The target is a homoendonuclease from Gaiavirus.

Target sequence: MTKVKIIPDRVAERAFASYVEDANGCHISTYGCNSRGYPQIGWHVDHGKRDGTTASRAAWVHVHGQFAEPSEIRLLPDCDKRCVNVGHMRKLSQIDSRRRVKNDFPLGMSCRRNHPESSRSDATGECRDCLNEDNRDRWRKMNPEDRKKKLATPNYGLNIS

Starting minibinder sequence: MREMYKEFTRLADEARNVRGFERVLSFQKEVARKVEDQEAKENIEILIKRQTMSLALFKKDVENYEVKDDLMEANNLLRFILEELLA

The two are predicted to dock like this:
């Protein structure tokens, strides 16, 4: 997996905390914006050099921790571009997550079974409530032997030869 | 049983890092001792062995997303077991 940039904890904290709240509940960052209108935050690294990221991405890291994989942070559709309210952000980490946003589970909308948008998995973009409903039904239908096999078998596919 | 389910749910909903998963596993061992249904007890013990292995792997690399997902899946499987005991 491609490694992702580590955002210093102090930078993440400052991005999270440096805002003015607007009437719609957006947290309008006090950091200056890039040419696309998104707030940027930076820090010193090697002698004479700087690194940087969007303030929204840094704020996400403060709340949720560092990214485990390359990911995009996207604001809900009606947010100001300057918003750093983490509750208004969604993480898109896989091509399937991005496809779902376009088609089946648009940002800011309920899923096909009318579960809240907040049920969206940060990891996969799937509705967690739909998955749990399906998984509970499968569990209830399993006989005891299949249940023991399911319980004993990790989902990351350890190859036991 | 209802009190154990409520406490487990609280711990599982919060578990996202090593400490959180350790708390769940520690509580789950207590649940296994107290549950009287023998089939449920056996199922919980199987799950404890899986979680112990997965937690060891997660401690070595907290960025191992597949192992983190497995720990969260195990928490959901325990939830299903406990839900049936409440019914």
């Amino acid at each position: 997996m491609t490694k992702v940039k580590i955002i210093p904890d102090r930078v993440a904290e400052r991005a999270f905390a440096s805002y003015v709240e607007d009437a719609n509940g957006c947290h309008i960052s006090t950091y200056g914006c890039n040419s696309r209108g998104y707030p940027q935050i930076g820090w010193h690294v090697d002698h004479g050099k700087r690194d940087g990221t969007t303030a929204s991405r840094a704020a996400w890291v403060h709340v949720h921790g560092q990214f485990a994989e390359p990911s995009e942070i996207r604001l809900l559709p009606d947010c100001d571009k300057r918003c750093v309210n983490v509750g208004h952000m969604r993480k898109l980490s896989q091509i399937d997550s991005r496809r779902r946003v376009k088609n089946d589970f648009p940002l800011g909308m309920s899923c096909r079974r009318n579960h809240p948008e907040s049920s969206r998995s940060d990891a996969t973009g799937e509705c967690r409530d739909c998955l749990n409903e399906d998984n509970r039904d499968r569990w209830r239908k399993m006989n005891p032997e299949d249940r023991k096999k399911k319980l004993a078998t990790p989902n990351y596919g350890l190859n036991i030869s | 049983m209802r009190e154990m389910y409520k406490e487990f749910t609280r711990l599982a909903d919060e578990a996202r890092n090593v400490r959180g998963f350790e708390r769940v596993l520690s509580f789950q061992k207590e649940v296994a001792r107290k549950v009287e249904d023998q089939e449920a007890k056996e199922n919980i013990e199987i799950l404890i062995k899986r979680q112990t292995m997965s937690l060891a792997l997660f401690k070595k690399d907290v960025e191992n997303y597949e192992v983190k997902d497995d720990l969260m899946e195990a928490n959901n499987l325990l939830r299903f077991i406990l839900e049936e005991l409440l019914a």

All structures and changes in binding described here are predicted by computation rather than measured.

With Leu47→Glu + Leu57→Val installed, the first candidate is predicted to prove a far inferior binder. In the starting design, which serves as the template, Leu47 and Leu57 of helix 3 rest against target Leu151 and Tyr156, respectively. The candidate cannot be placed reliably on the target, so its contacts are unknown. A charge beside a hydrophobic residue or a shortened side chain could each be responsible.

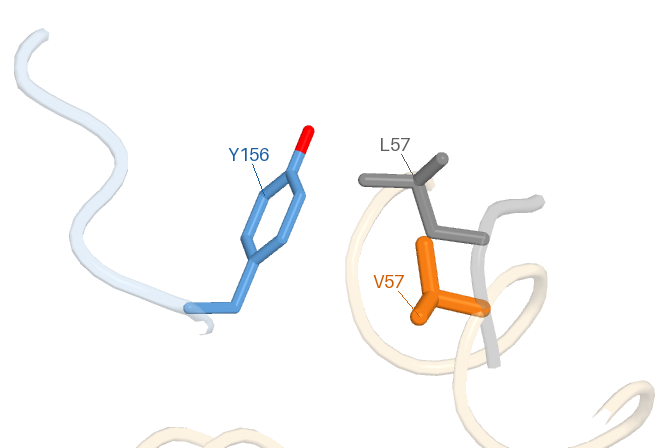
Leu57→Val near target Tyr156, with the old side chain in gray, the new one in orange and the target residue in blue. Only one of the repeated predictions is pictured each time, with dashes for its possible hydrogen bonds; the description keeps to bonds found in a majority of the models.

Computed for Arg50→Phe: weaker binding to the target. The arginine, on helix 3, hydrogen-bonds to the backbone of target Lys150, Leu151 and Thr153 and lies against Thr153 and Pro154. Phenylalanine keeps only the Pro154 contact. The binder shifts, and its Ser54, Leu57 and Val67 lose hold of target Tyr156, suggesting that a rigid ring fits poorly here.

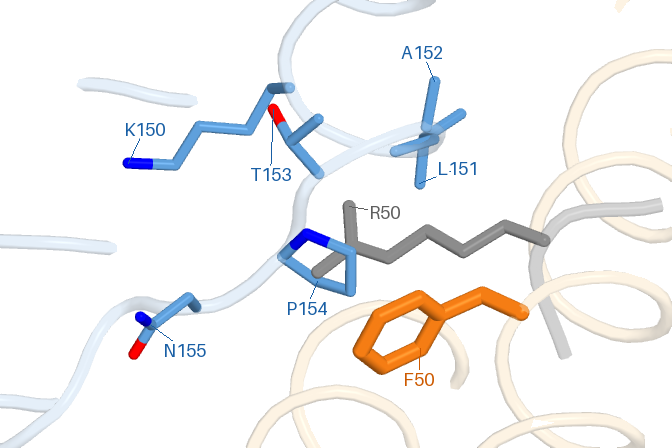
Arg50→Phe beside the target segment from Lys150 to Asn155.

The Ser54→Trp + Glu84→Asn candidate brings no predicted gain or loss, so the template stays. Tryptophan trades serine's hydrogen bond to target Tyr156 for packing against Pro154 and Leu158. On helix 4, asparagine gives up glutamate's hydrogen bond to target Trp139 and salt bridge with Arg147. The binder settles into a different position, where new contacts, including its Tyr65 against target Asp122, may offset the losses.

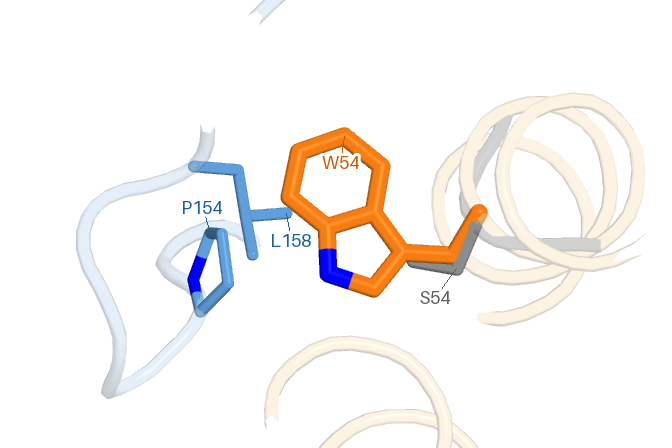
Ser54→Trp with target Pro154 and Leu158, the old binder superimposed on the new pose.

Should Asp70→Gln + Asn76→Thr be made, recognition of the target is expected to continue essentially unaltered. Both positions lie on helix 4. Glutamine still meets target Pro154 and Tyr156 but lacks aspartate's hydrogen bond to the Asn155 backbone. Threonine hydrogen-bonds to target Asn132, which asparagine only grazes. Gains and losses appear to balance, and neither replacement is kept.

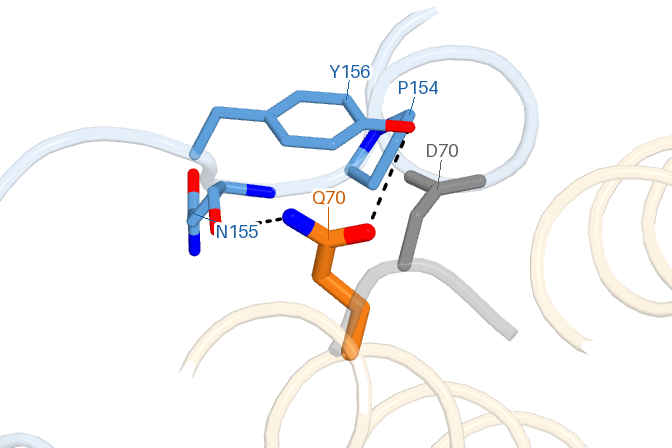
Asp70→Gln beside target Pro154, Asn155 and Tyr156.

With Phe80→Asp + Glu84→Arg installed, the binder is predicted to prove far inferior. In the template, Phe80 of helix 4 lies across target Asn135, Arg136 and Trp139, while Glu84 engages target Trp139 and Arg147. No dependable arrangement emerges for the candidate. Removing an aromatic surface and setting a positive charge opposite an arginine are both plausible causes.

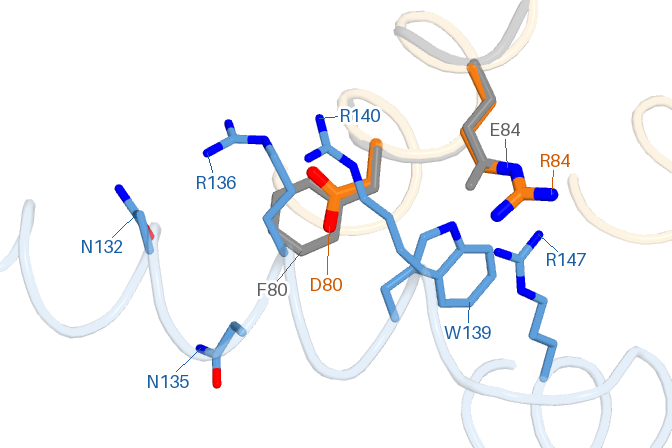
Phe80→Asp + Glu84→Arg superimposed on the template's pose, near target Asn135, Arg136, Trp139 and Arg147.

Computed for Arg50→Lys + Glu73→Asn: about the same binding, leaving the template in place. Lysine runs along target Leu151 through Pro154 without arginine's backbone hydrogen bonds. On helix 4, asparagine forfeits glutamate's salt bridge with target Lys150 and only brushes Asn155. These polar contacts therefore seem dispensable, at least when a flexible chain still fills position 50.

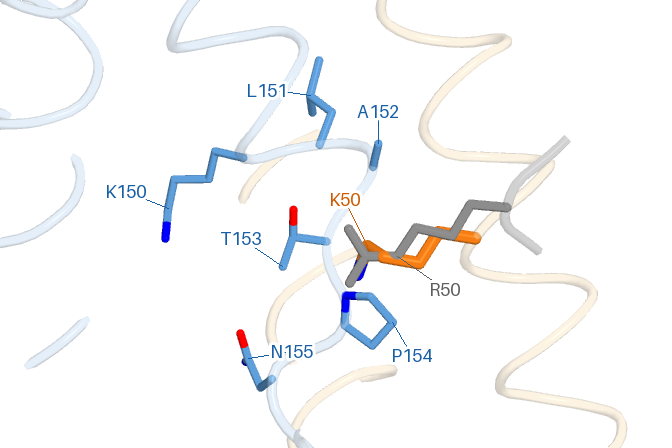
Arg50→Lys along target residues Lys150 to Asn155.

The Phe80→Tyr + Glu83→His candidate is one to drop, as it is predicted to bind worse. Tyrosine preserves the ring's packing against target Asn135, Arg136 and Trp139 and adds hydrogen bonding to Asn132. A turn further along helix 4, histidine loses glutamate's salt bridge with target Arg136 and finds no lasting partner. The missing charge pair is the likelier cause, although this candidate alone cannot separate the replacements.

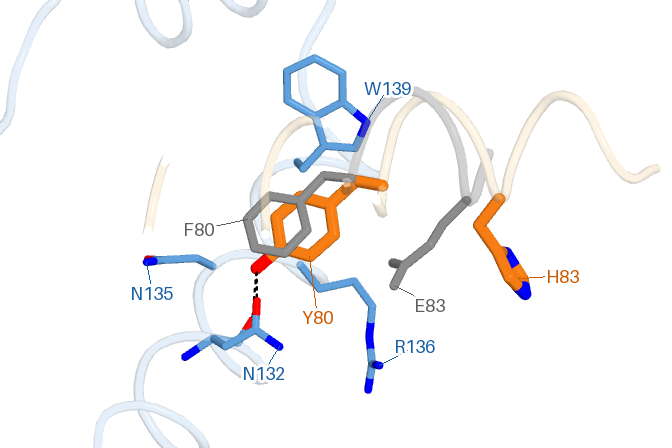
Phe80→Tyr + Glu83→His with target Asn132, Asn135, Arg136 and Trp139.

Should Glu73→Ser be made, recognition of the target is predicted to remain much as it is. Serine exchanges the salt bridge with target Lys150 for a hydrogen bond to Asn155. One polar contact apparently serves about as well as the other, and the template is retained.

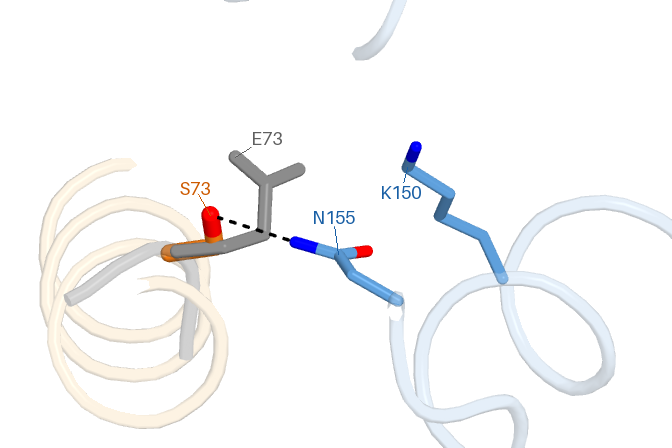
Glu73→Ser with target Lys150 and Asn155.

With Leu77→Tyr installed, the candidate is predicted to prove a superior binder. Like leucine, tyrosine projects from helix 4 onto target Trp139, Lys150 and Leu151, but its broader ring may fill that space more completely. Elsewhere, binder Tyr65 comes to rest on target Asp122 and binder Asp69 hydrogen-bonds to target Ser121, while binder Glu73 loses its salt bridge. Because the replacement is made alone, it earns the credit, and this candidate becomes the template.

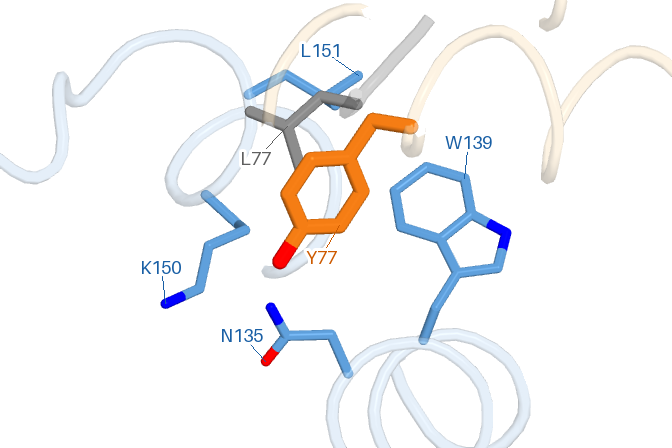
Leu77→Tyr among target Asn135, Trp139, Lys150 and Leu151.

Computed for Glu73→Gln + Phe80→Asn: much weaker binding. In the new template, Glu73 hydrogen-bonds to target Asn155, which glutamine scarcely reaches. Binder Phe80 covers target Asn132, Asn135, Arg136 and Trp139, whereas asparagine meets only Trp139. Since position 73 has tolerated other polar residues, loss of the ring is the more probable explanation.

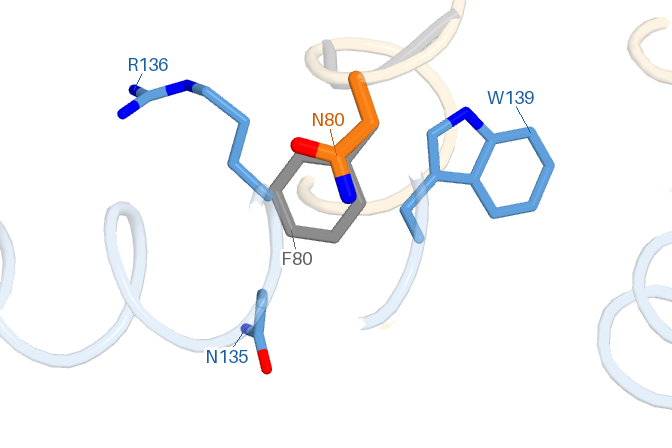
Phe80→Asn with target Asn135, Arg136 and Trp139, the old binder superimposed on the new pose.

The Arg79→Gln + Glu84→Asp candidate is a keeper, predicted to bind the target better. At position 79 of helix 4, neither arginine nor glutamine makes a persistent contact with the target. Aspartate, a methylene group shorter than glutamate, maintains both the hydrogen bond to target Trp139 and the salt bridge with Arg147. The contacts do not explain the gain, and both replacements join Tyr77 in the template.

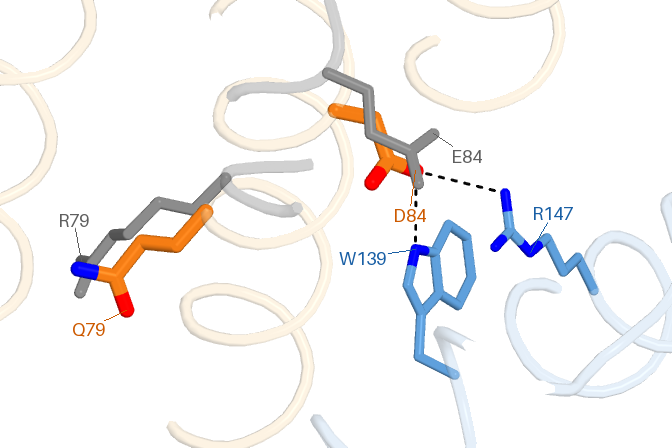
Arg79→Gln + Glu84→Asp with target Trp139 and Arg147.

Should Glu42→Gln + Arg50→Trp be made, recognition of the target is expected to deteriorate. On helix 3, glutamine touches target Lys148 but cannot form glutamate's salt bridge, and binder Glu39 and Asn43 also lose their polar links to that lysine. Tryptophan leans on target Leu151 and Pro154 without arginine's hydrogen bonds. The cost may come from the loosened hold on the lysine, from another bulky ring at position 50, or from both.

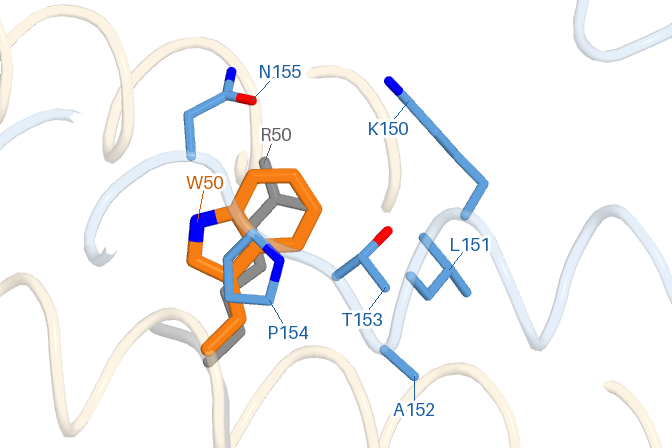
Arg50→Trp beside target residues Lys150 to Asn155.

With Leu47→Trp + Asp69→Val installed, the binder is predicted to prove far inferior. Tryptophan contacts target Leu151, as leucine does. On helix 4, valine loses aspartate's hydrogen bond to target Ser121 and touches Thr124 instead. Binder Tyr65 and Met72 also part from target Asp122 and Arg128, respectively. Disruption of this patch or excess bulk at position 47 could account for the result.

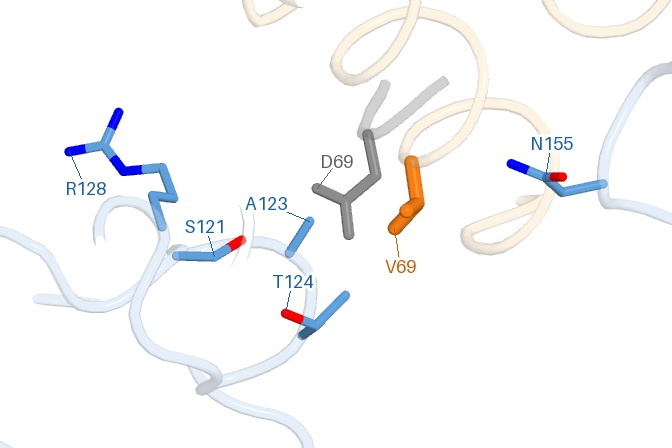
Asp69→Val near target Ser121, Ala123, Thr124 and Arg128.

Computed for Phe80→Tyr alone: essentially unaltered binding, so phenylalanine stays. The ring still lies on target Asn135, Arg136 and Trp139. Its new hydroxyl hydrogen-bonds to target Asn132, but binder Asn76 loses its own bond to that residue, perhaps an even exchange. Although the template has since changed, this supports the inference that Glu83→His was the costly member of the earlier pair.

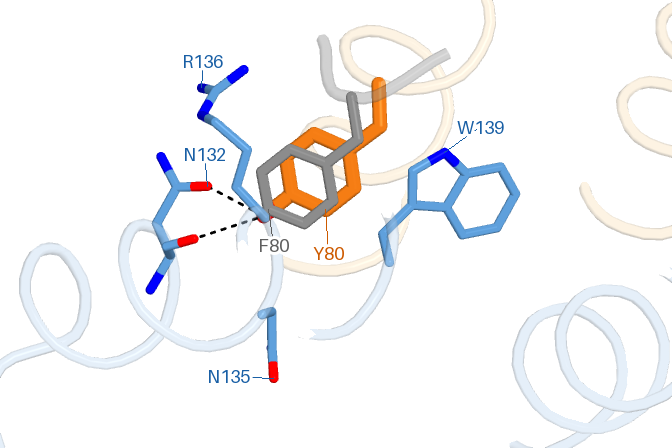
Phe80→Tyr with target Asn132, Asn135, Arg136 and Trp139.

The Arg50→Val + Met53→Arg candidate shows neither gain nor loss in predicted binding and is not adopted. Valine gives up the hydrogen bonds to the target backbone but nestles against target Ala152, Pro154 and Ile160. Further along helix 3, where methionine hardly meets the target, arginine reaches target Leu158 and the Asn159 backbone. These additions may compensate, while the binder's contacts around target Tyr156 rearrange.

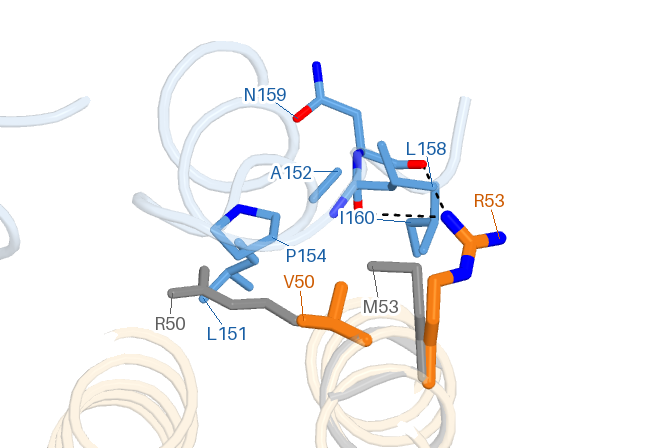
Arg50→Val + Met53→Arg with target Ala152, Pro154, Leu158, Asn159 and Ile160, the old binder superimposed on the new pose.

The best design overall carries Leu77→Tyr + Arg79→Gln + Glu84→Asp and is predicted to bind far better than the starting design.

Final sequence: MREMYKEFTRLADEARNVRGFERVLSFQKEVARKVEDQEAKENIEILIKRQTMSLALFKKDVENYEVKDDLMEANNYLQFILEDLLA

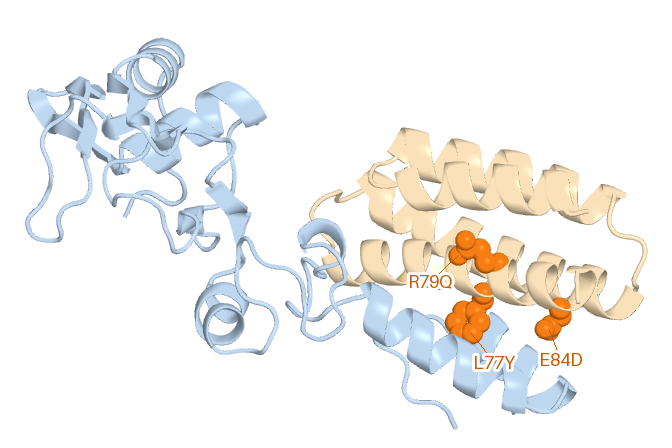
The final complex, with the target in pale blue, the binder in pale orange and the side chains that differ from the start as orange spheres.

The predictions favor a binder that presents helices 3 and 4, with aromatic side chains at positions 77 and 80 against the surface around target Trp139. Tyrosine is preferred to leucine at 77, while phenylalanine and tyrosine serve about equally at 80. Binder Ile46 and Leu47 against target Leu151, and binder Ile81 against target Trp139, extend this hydrophobic center.

Around it, the favored design sets acids opposite the target's basic residues: Glu39 and Glu42 face Lys148, Glu83 faces Arg136, and Asp84 faces Arg147. The advantage of Asp84 is seen only together with Gln79. Binder Asp69 adds a hydrogen bond to target Ser121. Position 73 accepts small polar residues, and position 50 accepts arginine or, in the pairings tried, lysine or valine.

The predictions argue against an aromatic ring at position 50. On the less certain evidence of paired replacements, they also disfavor small polar residues at 80, a charged or very bulky residue at 47, a positive charge at 84, and removal of the acids at 42, 69 and 83.